# Fitting a helical minibinder to a terminase

The site on this terminase, a protein from a viral metagenome, posed a problem of mixed chemistry. Hydrophobic side chains lay among lysines, hydroxyl groups and exposed backbone, so a partner had to cover a greasy surface without stranding the polar groups beside it.

The target sequence, possibly a single domain of the protein: MTYTKTFNPEKFAPIASVLEQLQALVPGEKLTISLKTKAEQTNLRWLVYDWLHHMGLKEVFRLRVEDLGLEIKRRIEPEFEINISSPIGKAHLDKLLKETITSSEPIEFLRSKKEAGKINAEEFGWLLGKYDKIMA

The starting minibinder, 82 residues long: SNESPEERRERWLKPLFRMLTRRLQRMAREHARRSGTRAAIQRAAFVDREAPVIMRLIGDGKLEQALDKLVPYFLDLIDAMQ

This is the structural model for those sequences.
Amino acid sequence: MTYTKTFNPEKFAPIASVLEQLQALVPGEKLTISLKTKAEQTNLRWLVYDWLHHMGLKEVFRLRVEDLGLEIKRRIEPEFEINISSPIGKAHLDKLLKETITSSEPIEFLRSKKEAGKINAEEFGWLLGKYDKIMA
Amino acid sequence: SNESPEERRERWLKPLFRMLTRRLQRMAREHARRSGTRAAIQRAAFVDREAPVIMRLIGDGKLEQALDKLVPYFLDLIDAMQ
Repeated sequence: MTYTKTFNPEKFAPIASVLEQLQALVPGEKLTISLKTKAEQTNLRWLVYDWLHHMGLKEVFRLRVEDLGLEIKRRIEPEFEINISSPIGKAHLDKLLKETITSSEPIEFLRSKKEAGKINAEEFGWLLGKYDKIMA
Repeated sequence: SNESPEERRERWLKPLFRMLTRRLQRMAREHARRSGTRAAIQRAAFVDREAPVIMRLIGDGKLEQALDKLVPYFLDLIDAMQ
């Protein structure tokens, strides 16, 4: 029997609600799904991974398995794709990114800048997303 | 932290920046392989030409100058991969 790679959208029908919700996520938001059994968790995880692969979206979302739950996070996209509001501007974002890369505590550096009001939430997301892509 | 900038350099910034330079090369080559476009191939060749320059800056302790190349090159590549 020859194995086929043909995309069959009907195999995703059972998780259509999950797929609708994850597509509605704003960058940085998370969708958390609690399931009753390990079998349900495994099945959902594989279907979501498979759908993301077929849609070319594996780099847009991050999945985490936690006990009987599944967490799906939409990654923060680059500035050029997300038209972010940046009162400090691109040049200052680039400078902060360099500082983040060289910080002994990069995530805390960014968090403290946001908590101090030196960057807004969109700038924080942009910096964290670029840092993650550079360092992953 | 009371660590001096020189102590930070000796401990991990040089190895980190060398690793990032190699990672930049790998990402650019992989993008060129996957996309096959002329622009992606040219970007990978440019990164390959710049890597020795960046490595020399790192070895000379000119870490700010190395980072001034690394970050824009990473950002340009990340945008092109989207």

Every structure and binding outcome here was predicted by computation, and none was measured.

The starting binder touched the target with two helices. On helix 1, L13 and F17 lay against target T102, L20 met target M135, and R23 hydrogen-bonded to the backbone at the target's C-terminal end. On helix 3, L67, V71, F74, L75 and I78 covered target L97, K98, W126, K130, K133 and I134, while D68 formed a salt bridge with target K98. A script chose the swaps, all in the binder, and each variant was built on and compared with the best design so far, the baseline.

## Helix 2 and the middle of helix 1

The complex with the F46A binder was predicted to be about as tight as the starting one. Neither the phenylalanine nor the alanine at this helix 2 position had a steady partner on the target, so the ring was probably contributing little. Elsewhere, binder L67 picked up target I101 while binder V71 let go of target L97. The swap was not kept.

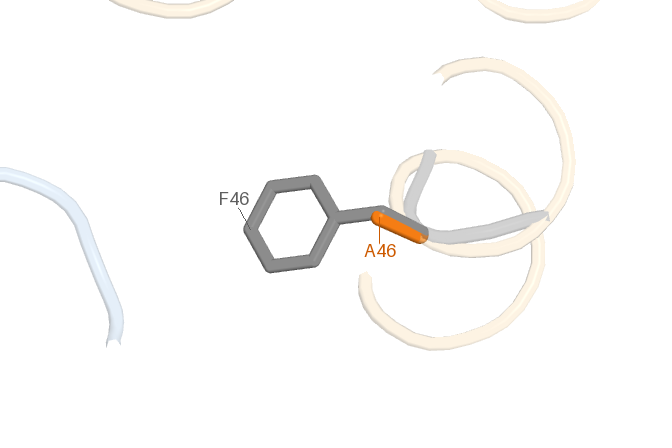
F46A, with the old side chain in gray and the new one in orange; target residues, blue in the close-ups, are too distant to be drawn here. Throughout, dashed lines are the polar contacts of just the one model drawn; the text goes by what most predictions agree on, which may be fewer bonds.

Predicted affinity for the variant with L16I and F17Q fell sharply. On helix 1, L16 had only grazed target I101 and M135, while F17 had rested on target T102, and neither replacement held a steady contact. Trading the aromatic ring for a polar amide probably removed useful packing, although a β-branched isoleucine also suits a helix less well than leucine. The two effects could not be separated.

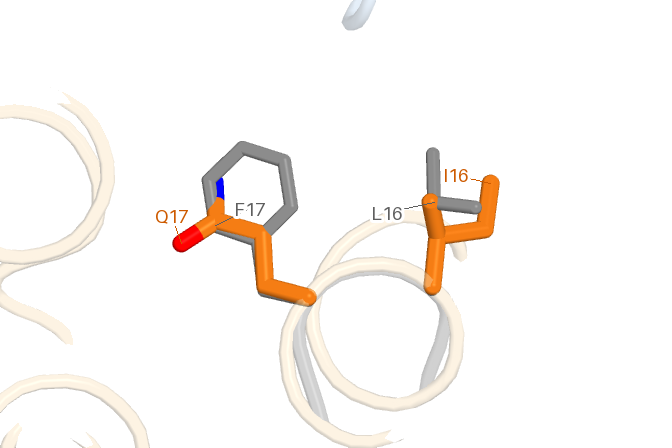
L16I and F17Q, with no target residue near enough to draw.

## Along helix 3

The modelled effect of L77I on binding was neutral. Although its neighbor I78 touched the target, position 77 made no lasting contact with either isomer in place. Moving the branch point apparently changed nothing the target could feel, and the starting design remained the baseline.

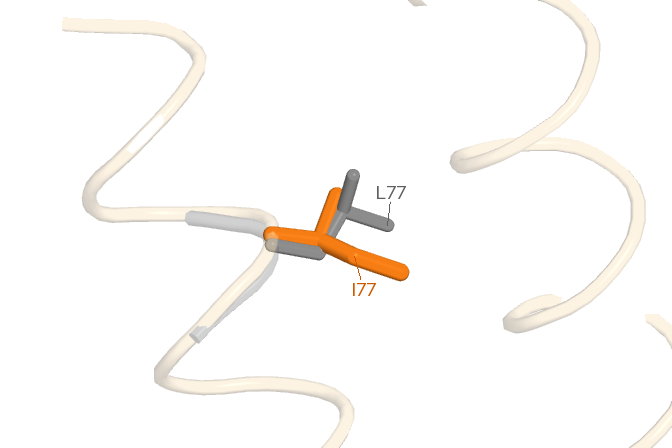
L77I, with no target residue within drawing range.

Carrying D76H and M81Q, the modelled complex appeared more stable than the baseline. The aspartate had made no steady contact, whereas the histidine lay against target P78 and E79 and hydrogen-bonded to the backbone of the latter. Binder L75 also gained target F80, while position 81 had no steady partner before or after. A ring that can both pack and hydrogen-bond plausibly suited this acidic stretch better than a carboxylate did, but neither swap was tested alone. Both were carried forward.

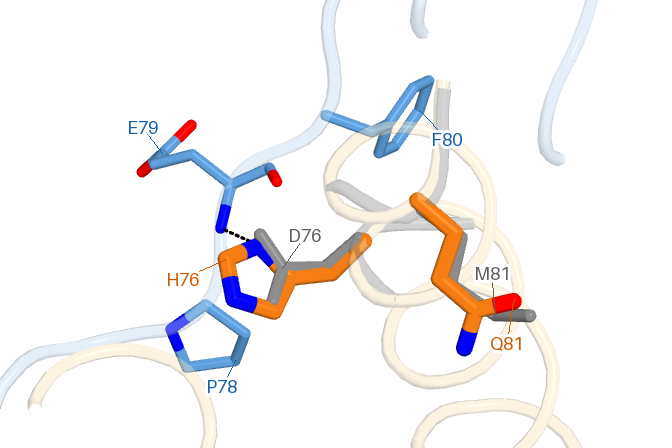
D76H and M81Q, shown with target P78, E79 and F80.

With V71I, the predicted complex was looser than the new baseline. Valine had sat against target L97 and K98. Isoleucine kept both and reached target I101 as well, but the binder shifted on the target. The extra carbon may have crowded a spot that valine already filled, so touching more of the target need not have meant fitting it better.

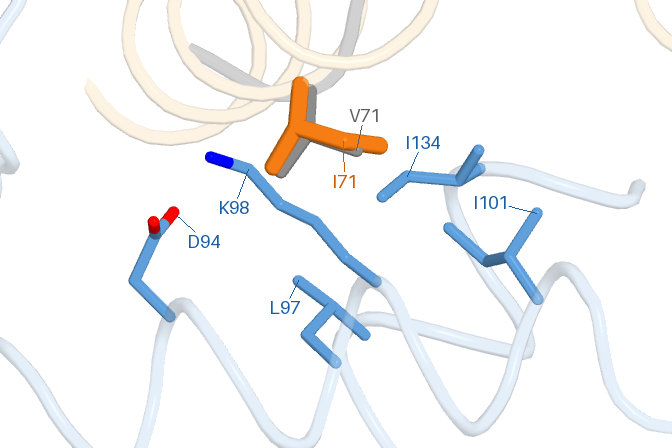
V71I among target D94, L97, K98, I101 and I134.

Computed affinity went down for the H76P variant. The histidine's packing against target P78 and E79 and its backbone hydrogen bond gave way to a glancing touch on target E79. Proline has no hydrogen bond donor and tends to distort a helix, and either property could have mattered. New contacts from binder L67 to target I101 and from binder I78 to target I134 evidently did not compensate.

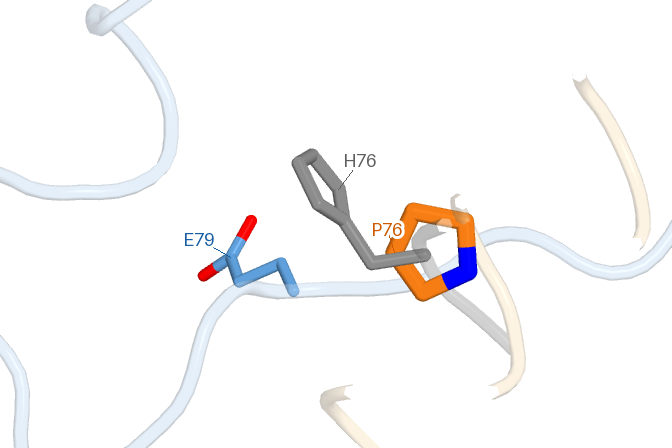
H76P beside target E79.

Together, F74N and H76R were strongly unfavorable for predicted binding. In the baseline, F74 had covered target I134 and H76 had engaged target P78 and E79. The variant could not be placed on the target with confidence, so there were no new contacts to interpret. A small polar asparagine would be a poor cover for an isoleucine, but the long, charged arginine may have shared the blame.

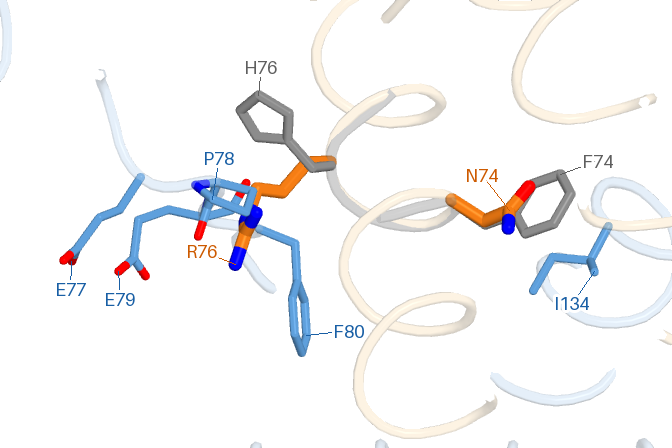
F74N and H76R laid onto the earlier design's pose, with target E77, P78, E79, F80 and I134.

## The polar rim

With R9Q and D68S, the complex appeared far less stable in the prediction. In the baseline, binder R9 had lain against target T102 and hydrogen-bonded to both its side chain and its backbone, while binder D68 had paired with target K98. No reliable bound arrangement emerged for the variant. Shortening and neutralizing both residues presumably weakened polar anchors on two helices at once, though their separate costs remained unknown.

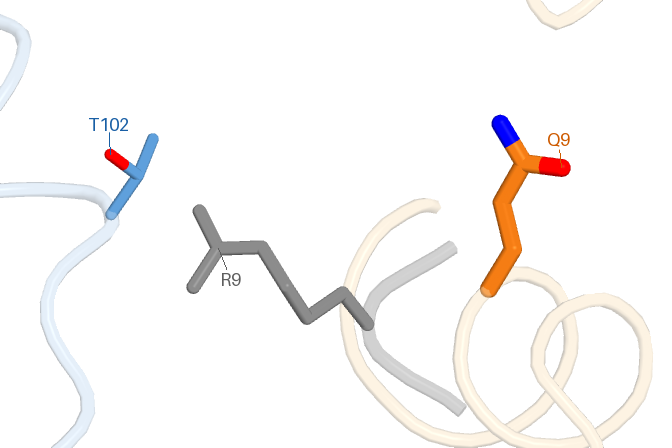
R9Q superimposed on the earlier design's pose, near target T102.

The R49A binder was expected to hold the target about as tightly as the baseline did. This helix 2 arginine had no steady partner, and the alanine only brushed target L57 and V60 as the binder settled into a different position. Little seemed to have been lost or gained, and R49 stayed.

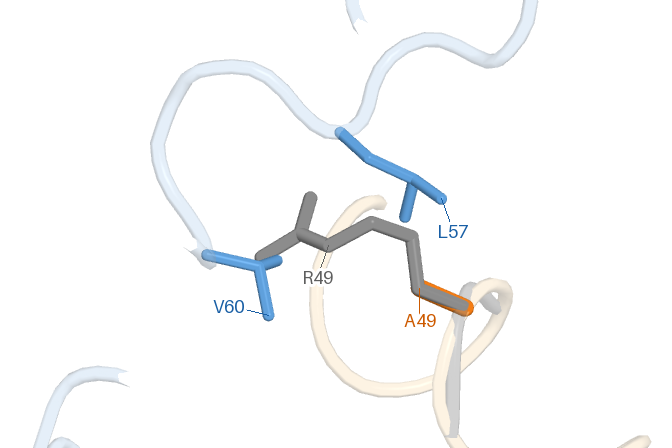
R49A with target L57 and V60.

Predicted affinity rose for the W12R variant. The tryptophan on helix 1 had made no steady contact, but the arginine hydrogen-bonded to the backbone of target T102 and lay against target S104. A flexible chain tipped with hydrogen bond donors plausibly suited this polar patch better than a bulky indole. The binder also shifted, and its R9 gave up both its packing and its backbone bond to target T102, retaining only the side-chain bond. W12R joined D76H and M81Q in the baseline.

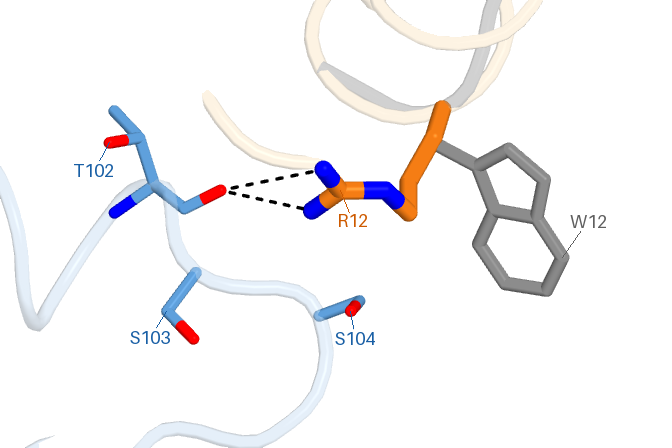
W12R alongside target T102, S103 and S104.

## The target's C-terminal end and the helix 2 flank

The computed effect of R23I with I78D was severely unfavorable for binding. Binder R23 had hydrogen-bonded to the backbone of target K133, I134 and A136, in effect capping the target's last helix, and binder I78 had leaned on target K133. The variant had no trustworthy placement. An isoleucine side chain cannot donate those bonds, and aspartate is poorly suited to packing along a lysine's hydrocarbon stem, despite the complementary charge. Either swap, or both, could have been responsible.

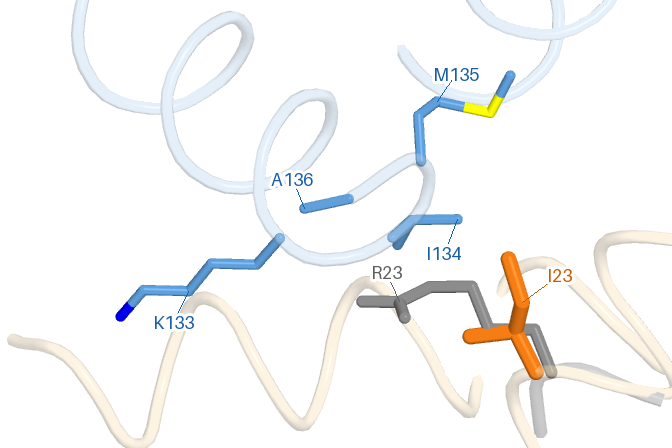
R23I laid onto the earlier design's pose, with target K133, I134, M135 and A136.

Carrying F46A, now on the updated baseline, the modelled complex appeared about as stable as without it. Again neither side chain held the target steadily, and again binder L67 gained target I101. The ring thus looked dispensable in two backgrounds, but removing it brought no clear advantage and F46 remained.

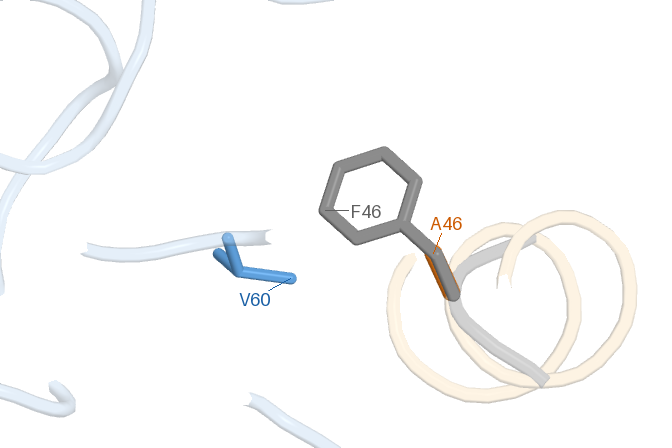
F46A with target V60.

The complex bearing R23K was predicted to be much like the baseline in strength. Lysine preserved the hydrogen bonds to the backbone of target K133, I134 and A136, although it lost the arginine's packing against the last of these. This suggested that a long, positively charged donor mattered more here than the guanidinium group itself. The swap was not carried forward.

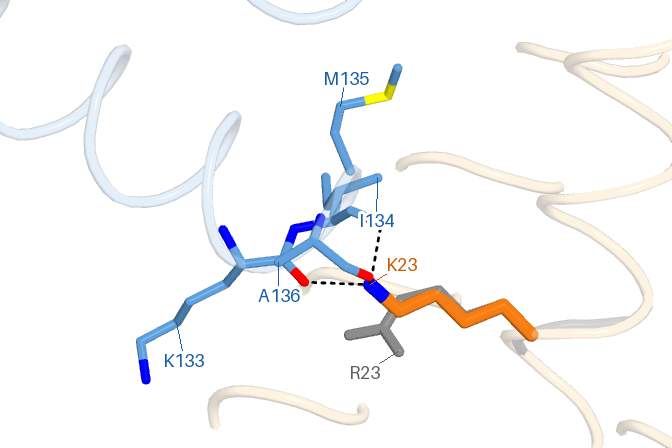
R23K facing target K133, I134, M135 and A136.

Predicted affinity stayed about level for the variant combining E6A and R23K. The lysine made the same backbone bonds, this time also resting against target I134. Binder position 6, early in helix 1, had no steady contact as either glutamate or alanine. Since R23K alone had been neutral, E6A appeared to matter little, and the baseline stood.

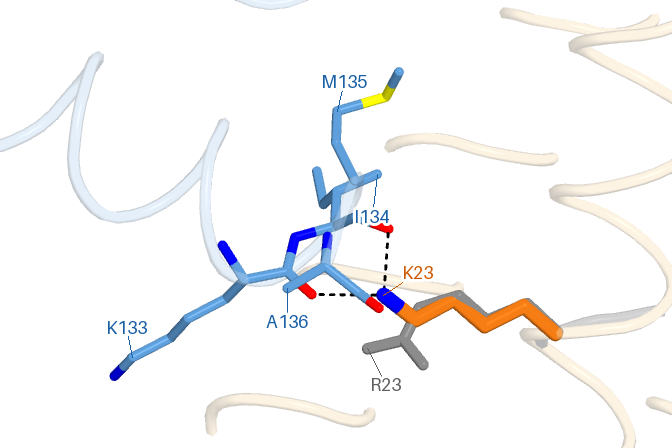
R23K in the paired variant, with target K133, I134, M135 and A136.

## Around target R74, K98 and T102

E50A with L67I was roughly neutral for modelled binding. The alanine removed a salt bridge from helix 2 to target R74, while the isoleucine kept the leucine's contact with target K98. The binder moved: its D79 gained packing against target F80 and a hydrogen bond to the backbone of target E81, and its R23 lost the bond to target A136. Gains may have offset losses, or the salt bridge may have been worth little. Neither swap was kept.

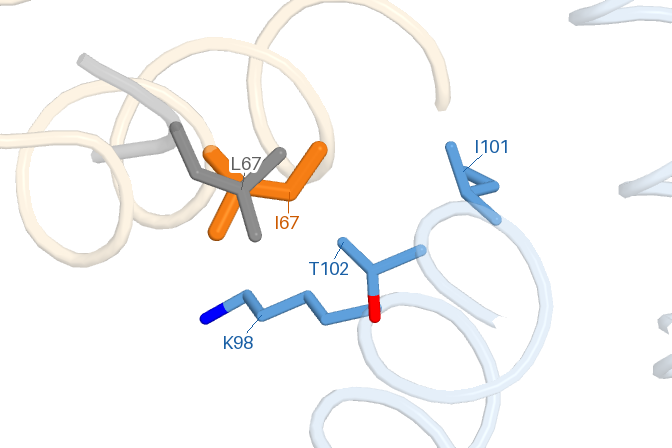
L67I near target K98, I101 and T102.

With R9Y, the computed complex appeared less stable than the baseline. The arginine had still been hydrogen-bonded to target T102, which the tyrosine only skimmed, and a new contact between binder F46 and target G28 did not make up the difference. Even with R12 a helical turn away, R9 seemed to be doing a job that a rigid aromatic side chain could not take over.

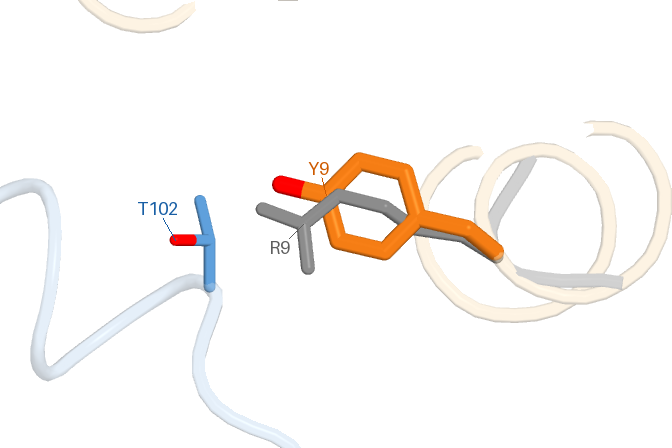
R9Y next to target T102.

## The interface as a whole

The best design carried W12R, D76H and M81Q. It was predicted to bind far better than the start, and its interface was modelled with confidence.

Its sequence: SNESPEERRERRLKPLFRMLTRRLQRMAREHARRSGTRAAIQRAAFVDREAPVIMRLIGDGKLEQALDKLVPYFLHLIDAQQ

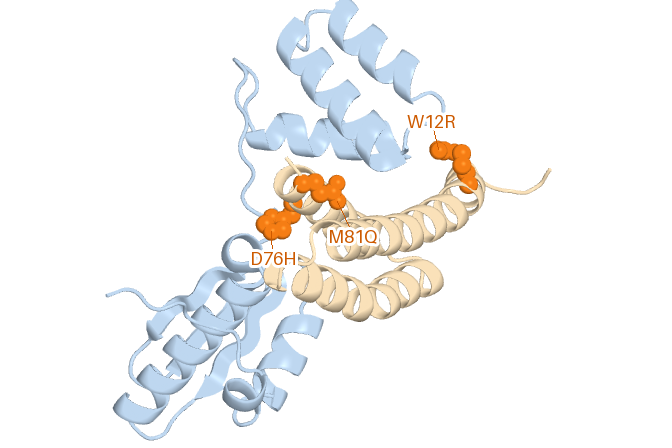
The whole final complex, with the target in pale blue, the binder in pale orange and the side chains changed by W12R, D76H and M81Q as orange spheres.

The predictions favored a hydrophobic face spread over two binder helices. L13 and F17 covered target T102 and L20 met target M135, while L67, V71, F74, L75 and I78 lay across target F80, L97, K98, K130, K133 and I134. Position 71 did better with valine than with the larger isoleucine, whereas isoleucine at 67 was tolerated alongside E50A.

Around that face, they favored long, positively charged hydrogen bond donors: arginines at binder positions 9 and 12 for target T102, and arginine or lysine at 23 for the target's C-terminal backbone. Binder D68, D79 and E50 paired with target K98, K130 and R74 respectively, though the last pair looked expendable. Histidine did better than proline at binder position 76, but it was not among the final model's steady contacts, so its lasting role was uncertain. Binder positions 6, 46, 49 and 77 were indifferent to the swaps tried.

The predictions argued against extra bulk at 71, proline at 76 and tyrosine at 9. They also counselled caution about making F17, F74 or I78 polar, or taking the charge from R23 or D68, although each of those swaps was seen only as one of a pair.